# Fitting a nanobody to a cyclophilin-like domain

The site on this bacterial cyclophilin TM1367-like domain-containing protein poses a problem of mixed chemistry. Aromatic rings, valines and prolines lie among serines, charged groups and exposed backbone. A binder has to cover the nonpolar patches while giving a partner to any polar group it takes out of water.

The target sequence is: MPTTVIIKTGALIIPAELNDSLSAKKLRTLLPLELSMSRWGDEYYGDCGIDVELSQEAREVMEVGELAVWPAGKALCIFFGPTPVSSGIEPRAVSPVNPVGKLTGHYDVMKKLGSSVHVRIEISK

The starting nanobody is: QVQLVESGGGLVQAGGSLRLSCAASGSVDNILIMGWYRQAPGKQRELVAAIAIDGWTFYADSVKGRFTLSRDNAKNTVYLQMNSLKPEDTAVYYCNVQAEDDYWGQGTQVTVSS

Folding the sequences together gives this model.
Amino acid sequence: MPTTVIIKTGALIIPAELNDSLSAKKLRTLLPLELSMSRWGDEYYGDCGIDVELSQEAREVMEVGELAVWPAGKALCIFFGPTPVSSGIEPRAVSPVNPVGKLTGHYDVMKKLGSSVHVRIEISK
Amino acid sequence: QVQLVESGGGLVQAGGSLRLSCAASGSVDNILIMGWYRQAPGKQRELVAAIAIDGWTFYADSVKGRFTLSRDNAKNTVYLQMNSLKPEDTAVYYCNVQAEDDYWGQGTQVTVSS
Repeated sequence: MPTTVIIKTGALIIPAELNDSLSAKKLRTLLPLELSMSRWGDEYYGDCGIDVELSQEAREVMEVGELAVWPAGKALCIFFGPTPVSSGIEPRAVSPVNPVGKLTGHYDVMKKLGSSVHVRIEISK
Repeated sequence: QVQLVESGGGLVQAGGSLRLSCAASGSVDNILIMGWYRQAPGKQRELVAAIAIDGWTFYADSVKGRFTLSRDNAKNTVYLQMNSLKPEDTAVYYCNVQAEDDYWGQGTQVTVSS
């Protein structure tokens, strides 16, 4: 069953759904999660302490709005547009990441946020 | 906090070579990505080459086959070997480190004359 979460940063509340992957289930065990996230193009990433291996579903090329975990950095990643390694408009991670979900709300506002954000992620009630 | 020291820029004729270096110090255990960006006058800063903590590398299409990025993990230093330089490579080159925040060097000028 997909898990519905909300991502809070400042006054913004952005809904998302976690998928049923092993990495997404592990991420769910860490919720509620507060972390600082750094910007890399149209991506935010932040150390969330997750300890997972690369999955069979790991990809470099992501969809706009996708959430993933990067095992090498123990990081949660939120993709909302091109990154410095993208060759077009599609988001691209620097190395393979495990997809864990998608934003289900408007994410265009994230492009206007700064070089770092503080984020709280919690299960939606 | 991460501090970056860049070196190796200068003036070179087309077809020549330069080697840039960037040494990181401070909170180096948190470094996830090291690399080089460049910015030519009137253009946006672009990523040239990067190496991630897991060893994956990226090169911009415009430099593939000519530039080589290497890392000395013991010194937390990356090197950009730039061969077969073209006038189009003229830019300020910036070392960049991604950790819990991003850190930038002061930039080093590379000028390739025809």

Residues are numbered sequentially along each chain, not by an antibody scheme. Every structure and outcome here is a computer's prediction, with no laboratory measurement behind it. Each step alters the best design so far, called the incumbent, and is compared with it. Changes are always in the nanobody, whose binding loops are CDR1, CDR2 and CDR3.

## Step 1: Leu32Arg/Ala52Gly/Phe58Tyr

Leu32 in CDR1 rests against the target's Tyr45 and Trp70. In CDR2, Ala52 touches target Val94 and Phe58 touches target Val85. Changing them together is predicted to diminish binding sharply, so the starting design remains the incumbent.

No reliable arrangement of the complex emerges. Arginine brings charge to an aromatic patch, glycine removes a methyl group, and tyrosine adds a hydroxyl beside a valine. Any of these could be responsible.

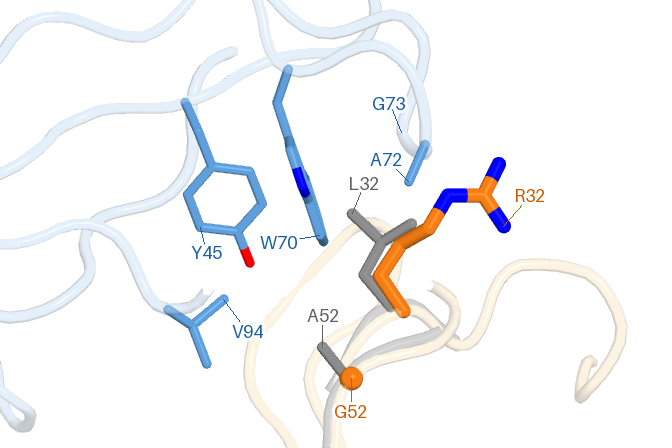
Leu32Arg and Ala52Gly are laid onto the earlier pose near target Tyr45, Trp70 and Val94, with old side chains gray, new ones orange and target residues blue. In every panel, a dashed line is a polar contact in that particular model; the description keeps to bonds found in a majority of the models.

## Step 2: Glu100Arg

Glu100 in CDR3 hydrogen-bonds through its backbone to target Ser38. Arginine is predicted to boost binding, and this variant becomes the incumbent.

The backbone bond persists, and the new side chain gains no contact. Reversing the charge may suit the surrounding electrostatics, but the contacts alone do not explain the gain.

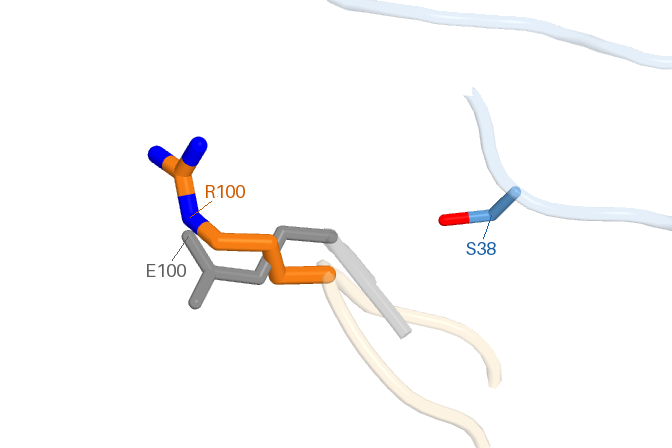
Glu100Arg is shown beside target Ser38.

## Step 3: Ile33Trp/Ala52Met/Ile53Met

Ile33 in CDR1 lies against target Trp40 and Val94, Ala52 also meets Val94, and Ile53 in CDR2 contacts Trp70 and Ala72. The prediction is for greatly diminished binding, and the changes are dropped.

The variant cannot be placed on the target with confidence. All the replacements are hydrophobic, but each is bulkier or longer than the original. Crowding around Val94 is a plausible cause, though no single change is isolated.

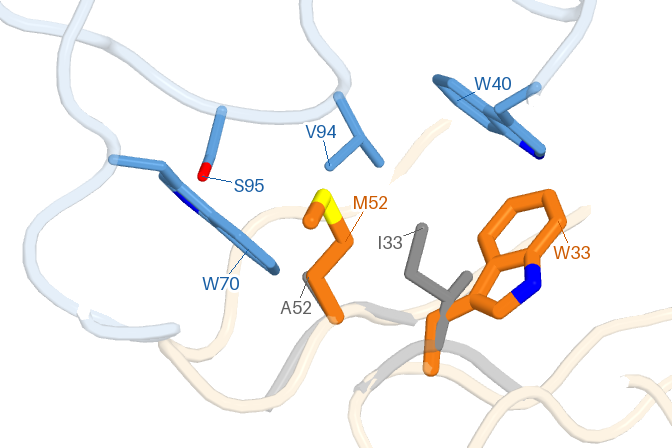
Ile33Trp and Ala52Met are overlaid on the earlier pose by target Trp40, Trp70 and Val94.

## Step 4: Phe58Asn

The ring of Phe58 leans on Val85, in a target loop. Replacing it with asparagine is predicted to boost binding, and the change is carried forward.

Asn58 keeps the Val85 contact and adds a hydrogen bond to the backbone of target Val94. Elsewhere, framework residues Tyr37 and Leu47 pick up contacts with target Pro84 and Val85 respectively, and the binder's Trp56 forms a hydrogen bond to target Glu60. The small amide probably satisfies a backbone group that a phenyl ring cannot, while letting its neighbours settle closer.

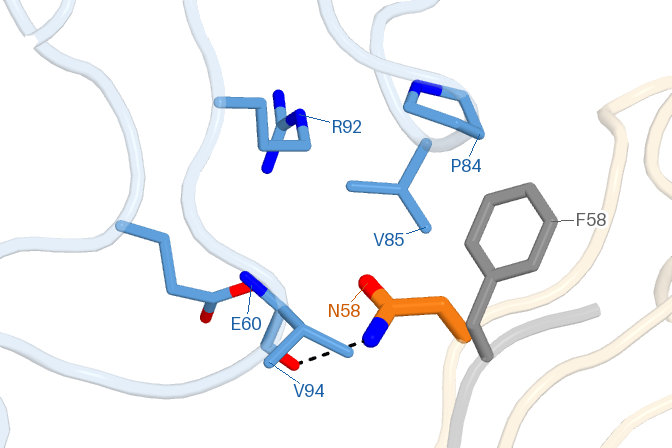
Phe58Asn is shown among target Glu60, Pro84, Val85 and Val94.

## Step 5: Leu32Phe/Ala52Met/Asp54Ser

Leu32 covers target Tyr45 and Trp70, and Ala52 meets Val94. Asp54 in CDR2 touches target Ala72 and hydrogen-bonds to Ser95. This combination is predicted to diminish binding severely and is not kept.

No dependable pose is found. Phenylalanine and methionine need more room, while serine may be too short to reach Ser95. Ala52Met also appears in step 3, which makes it a suspect without establishing its role.

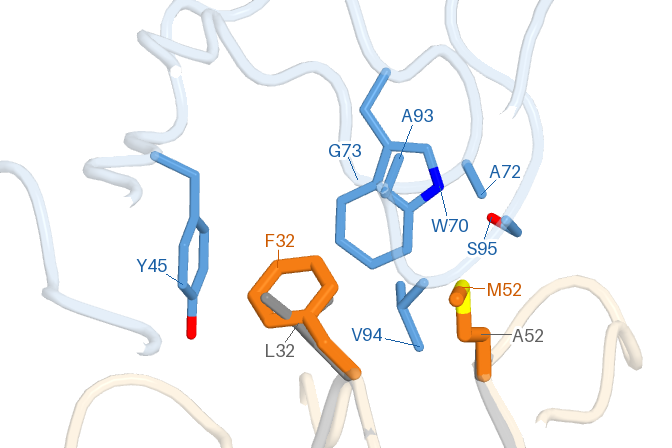
Leu32Phe and Ala52Met are superimposed on the earlier pose near target Tyr45, Trp70 and Val94.

## Step 6: Ile53Leu

Ile53 sits against Trp70, on a target strand, and Ala72, in a target helix. With leucine here, predicted binding diminishes steeply, so isoleucine stays.

The complex loses any well-defined placement. These residues are isomers, which points to shape as the likely cause. Isoleucine branches at the carbon next to the backbone and leucine one carbon farther out, so they fill space differently and favor different loop conformations.

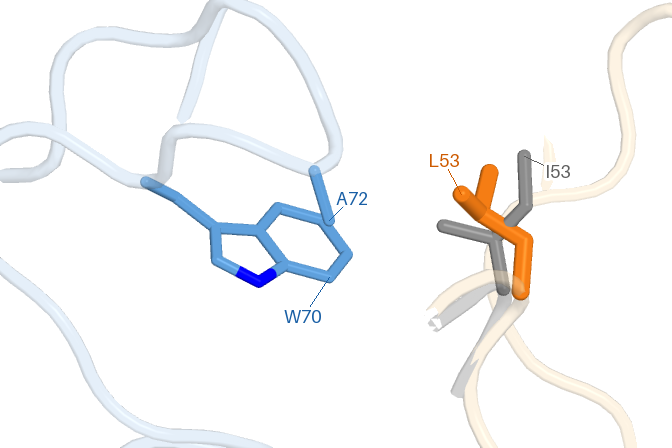
Ile53Leu is laid onto the earlier pose beside target Trp70 and Ala72.

## Step 7: Ala52Val/Trp56Glu/Arg100Leu

Ala52 touches target Val94, and the backbone of Arg100 bonds to Ser38. Trp56 in CDR2 lies across target Glu60, Ser95 and Pro96, donating a hydrogen bond to Glu60. The set is predicted to diminish binding heavily, and the incumbent stands.

The pose is too uncertain to reveal contacts. Glutamate at 56 would replace a donor with a negative charge facing Glu60, a likely source of repulsion. The bulkier Val52 and the loss of charge at 100 could also contribute.

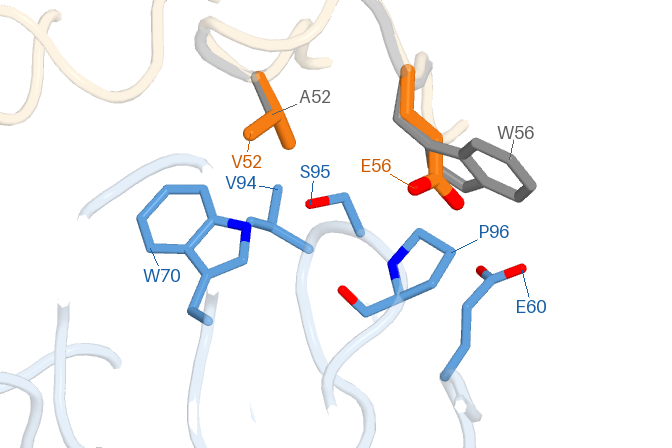
Trp56Glu and Ala52Val are overlaid on the earlier pose near target Glu60, Val94, Ser95 and Pro96.

## Step 8: Asn58Ile

Asn58 touches target Val85 and hydrogen-bonds to the backbone of Val94. Isoleucine is predicted to diminish binding by a wide margin and is discarded.

Ile58 contacts both valines, which looks like a good hydrophobic match. However, the hydrogen bond is gone, and the binder's Leu47 loses target Pro84. Extra nonpolar contact apparently cannot make up for leaving that backbone group without its partner.

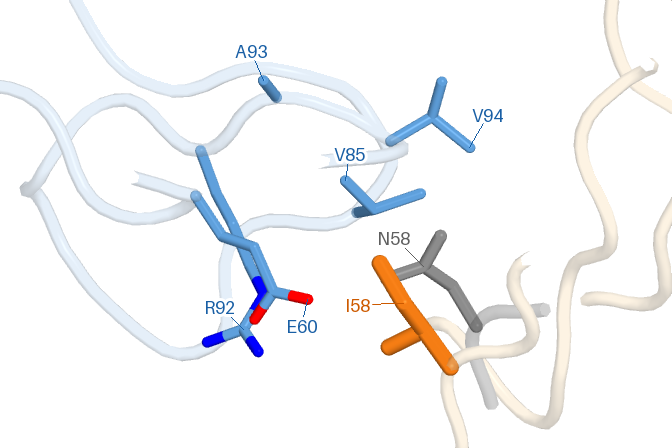
Asn58Ile is shown with target Val85 and Val94.

## Step 9: Leu32Thr

Leu32 spans the rings of target Tyr45 and Trp70. Putting threonine there greatly diminishes predicted binding, and leucine is retained.

The nanobody adopts a different pose, in which Thr32 hydrogen-bonds to target Lys25. A shorter, more polar side chain probably cannot cover the aromatic patch. The new bond belongs to a less favorable arrangement, so it is no sign of progress.

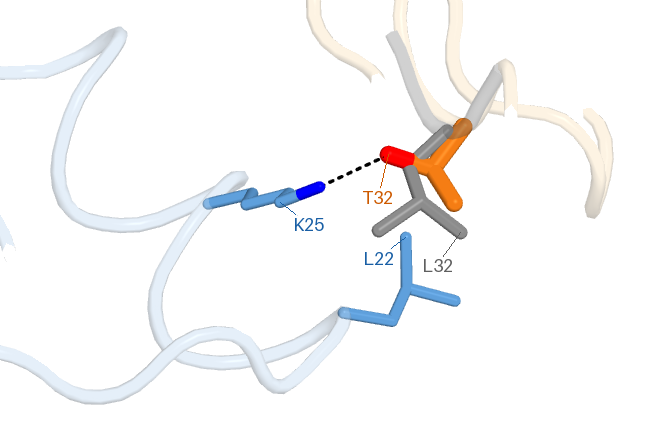
Leu32Thr is shown near target Leu22 and Lys25, with the old binder laid onto the new pose.

## Step 10: Ala99Glu

In the incumbent, Ala99 of CDR3 only grazes target Ser38 and Tyr45. Glutamate is predicted to diminish binding markedly and is not adopted.

Glu99 makes the same faint contacts, but farther away the binder's Tyr37 loses target Pro84 and Ile53 loses Trp70. An unpartnered negative charge may disturb how the whole nanobody sits, though the local contacts offer no clear explanation.

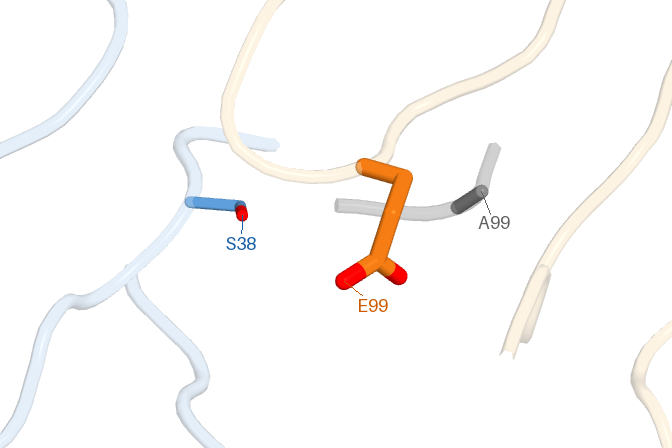
Ala99Glu is shown next to target Ser38.

## Step 11: Ile53Leu/Asn58Arg/Arg100Lys

Ile53 contacts target Trp70 and Ala72, Asn58 engages Val85 and the Val94 backbone, and the backbone of Arg100 bonds to Ser38. Predicted binding is much diminished, leaving the incumbent in place.

The pose shifts. Leu53 has no stable contact, Arg58 touches target Thr29 and Leu30 and bonds to the Thr29 backbone, and Lys100 brushes Met1, Asp20 and Lys25. The binder's Trp56 also loses Glu60. Ile53Leu is damaging alone in step 6, so it may be sufficient here, and the other changes cannot be judged separately.

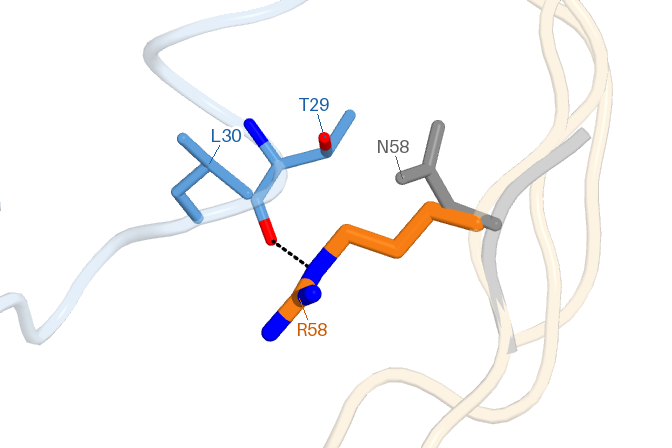
Asn58Arg is shown by target Thr29 and Leu30, with the old binder laid onto the new pose.

## Step 12: Leu32Val

Leu32 lies on the aromatic pair, target Tyr45 and Trp70. A large drop in binding is predicted for valine, which is set aside.

The pose again differs, with Val32 against target Lys25. Valine resembles threonine in shape but lacks the hydroxyl, so polarity alone is unlikely to explain step 9. Both residues probably lack leucine's reach.

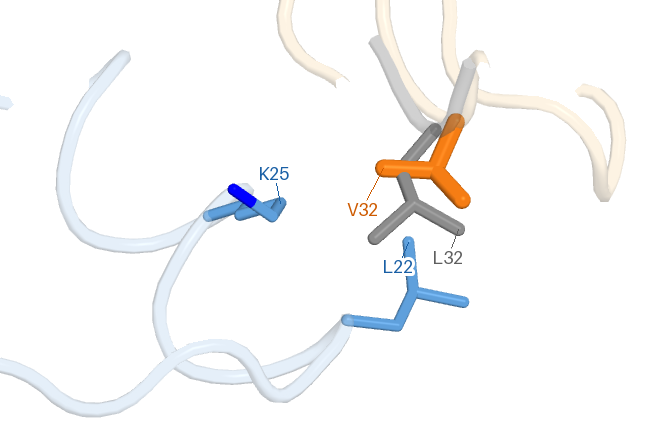
Leu32Val is shown near target Leu22 and Lys25, with the old binder superimposed on the new pose.

## Step 13: Asn30Gly/Trp56His/Ala99Ser

Asn30 in CDR1 has no lasting contact with the target. Trp56 bonds to target Glu60 and lies against it, Ser95 and Pro96, while Ala99 skims Ser38 and Tyr45. Together the changes are predicted to boost binding, and the variant takes over as incumbent.

Gly30 remains out of contact. His56 preserves the Glu60 hydrogen bond and the contacts with Ser95 and Pro96, suggesting that a smaller ring with a donor is enough. Ser99 bonds through its backbone to Tyr45, as Ala99 does in the starting design. The gain cannot be assigned to any one change.

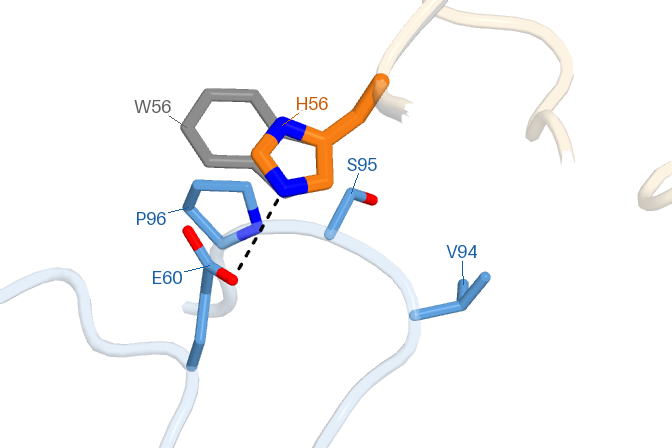
Trp56His is shown with target Glu60, Ser95 and Pro96.

## Step 14: Asp29Ala

Asp29 in CDR1 makes no persistent contact with the target. Alanine leaves predicted binding about the same, and the incumbent is kept.

Ala29 finds no partner either. This position probably lies too far from the interface for its charge to matter much.

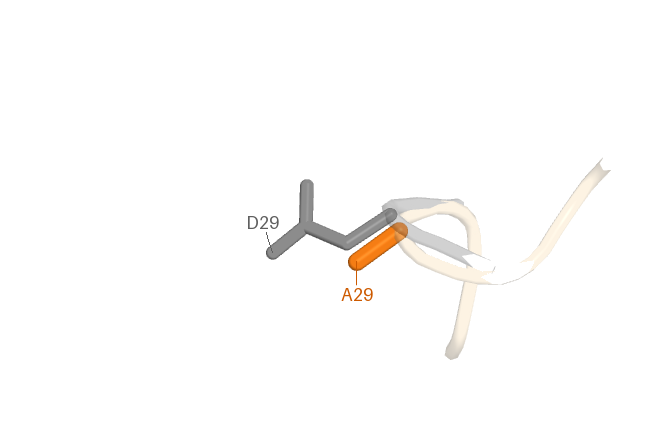
Asp29Ala is shown, with no target residue close enough to draw.

## Step 15: Asp54Gly

Asp54 sits against target Ala72 and hydrogen-bonds to Ser95. Glycine is predicted to diminish binding drastically, so aspartate remains.

No trustworthy pose results. Removing the side chain takes away a link between a target helix and a target loop, and it may also loosen CDR2. Unlike Asp29, this aspartate appears to help position the nanobody.

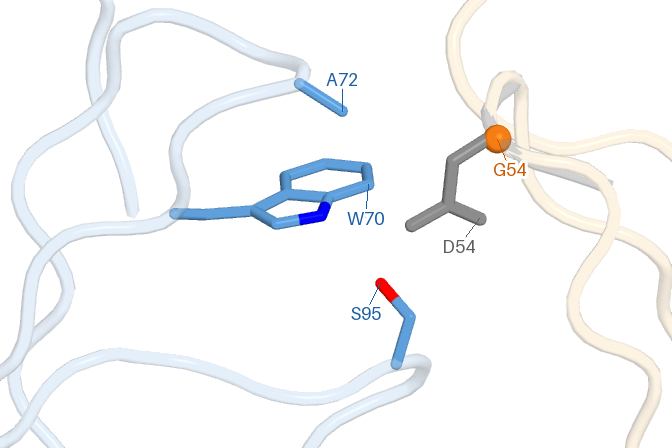
Asp54Gly is laid onto the earlier pose near target Trp70, Ala72 and Ser95.

## Step 16: Asn58Tyr

Asn58 pairs its contact on target Val85 with a bond to the Val94 backbone. Tyrosine is predicted to diminish binding and is not carried forward.

Tyr58 still touches Val85 but loses the hydrogen bond. The binder's Asp54 gains a bond to target Trp70, yet Tyr37 loses Pro84, Leu47 loses Val85, and His56 no longer bonds to Glu60. This nearly reverses step 4, supporting the idea that a large ring here holds its neighbours away from the target.

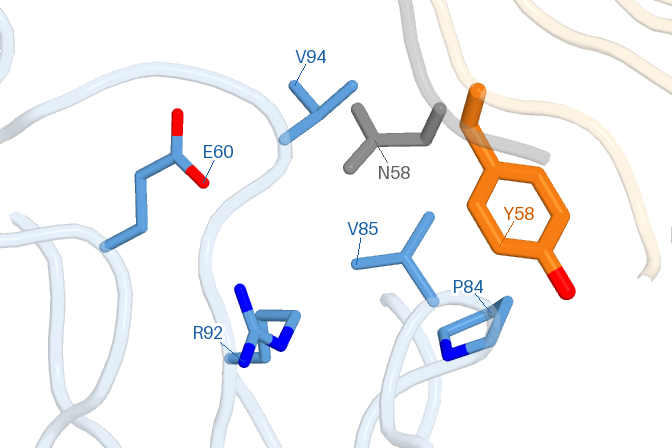
Asn58Tyr is shown among target Glu60, Pro84, Val85 and Val94.

## Step 17: Ser99Asn

The backbone of Ser99 hydrogen-bonds to target Tyr45. Predicted binding is essentially unchanged with asparagine, and serine stays.

Asn99 holds no consistent contact, and the neighbouring Gln98 loses its bond to the target's Arg39 backbone and its packing against Tyr45. The contacts do not explain why these losses cost so little, but this part of CDR3 seems to have some latitude.

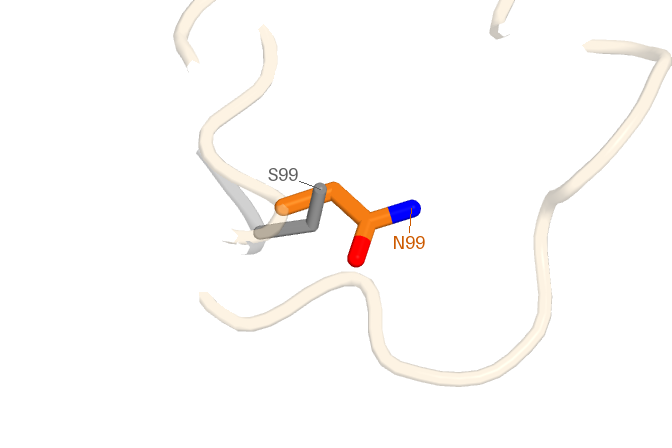
Ser99Asn is shown, with no target residue near enough to appear.

## Step 18: Asp54Gly/Ser99Gln/Arg100Lys

Asp54 engages target Ala72 and Ser95, while the backbones of Ser99 and Arg100 bond to target Tyr45 and Ser38 respectively. The combination is predicted to diminish binding strongly and is dropped.

The nanobody finds no convincing position. Asp54Gly alone has the same effect in step 15, so this result says little about Gln99 or Lys100.

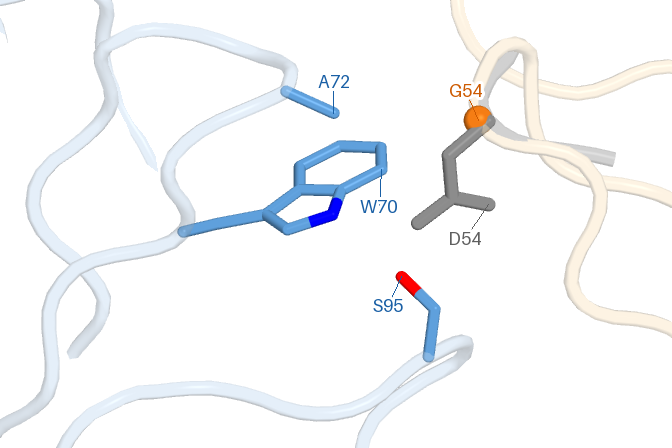
Asp54Gly is overlaid on the earlier pose beside target Trp70, Ala72 and Ser95.

## What this target wants from a binder

The best design is the incumbent from step 13, carrying Asn30Gly/Trp56His/Phe58Asn/Ala99Ser/Glu100Arg. Its interface is modelled with confidence, and it is predicted to bind far better than the starting nanobody.

Its sequence is: QVQLVESGGGLVQAGGSLRLSCAASGSVDGILIMGWYRQAPGKQRELVAAIAIDGHTNYADSVKGRFTLSRDNAKNTVYLQMNSLKPEDTAVYYCNVQSRDDYWGQGTQVTVSS

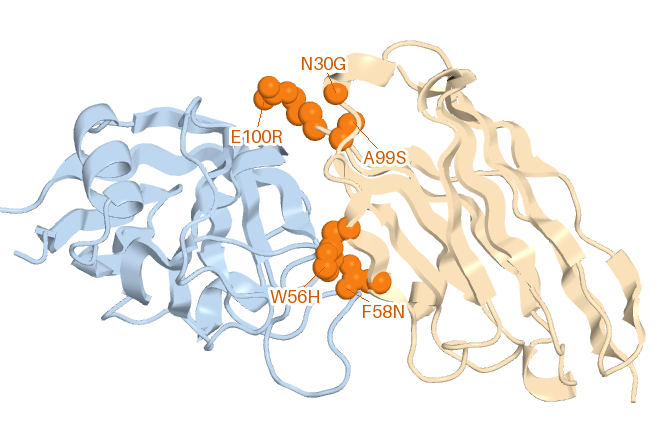
The final complex is shown with the target pale blue, the binder pale orange and the side chains that differ from the start as orange spheres.

The predictions favor precisely shaped aliphatic residues on the target's aromatic surface: binder Leu32 against Tyr45 and Trp70, and Ile53 against Trp70 and Ala72. Ile33 and Ala52 meet target Val94 and are best left alone, although they are changed only in combinations. Framework Tyr37 and Leu47 cover the target's Pro84–Val85 loop.

Around this core, the predictions favor well-placed polar groups: Asp54 for target Ser95, a ring with a hydrogen-bond donor at 56 for Glu60, and the compact Asn58 for the Val94 backbone. In CDR3, Gln98 engages target Arg39, Trp40 and Tyr45. Position 99 accepts serine or asparagine, and arginine is preferred to glutamate at 100.

The changes to avoid, on these predictions, are shortening Leu32, moving the branch of Ile53, removing the Asp54 side chain, trading Asn58 for a hydrophobic or aromatic residue, and placing glutamate at 99.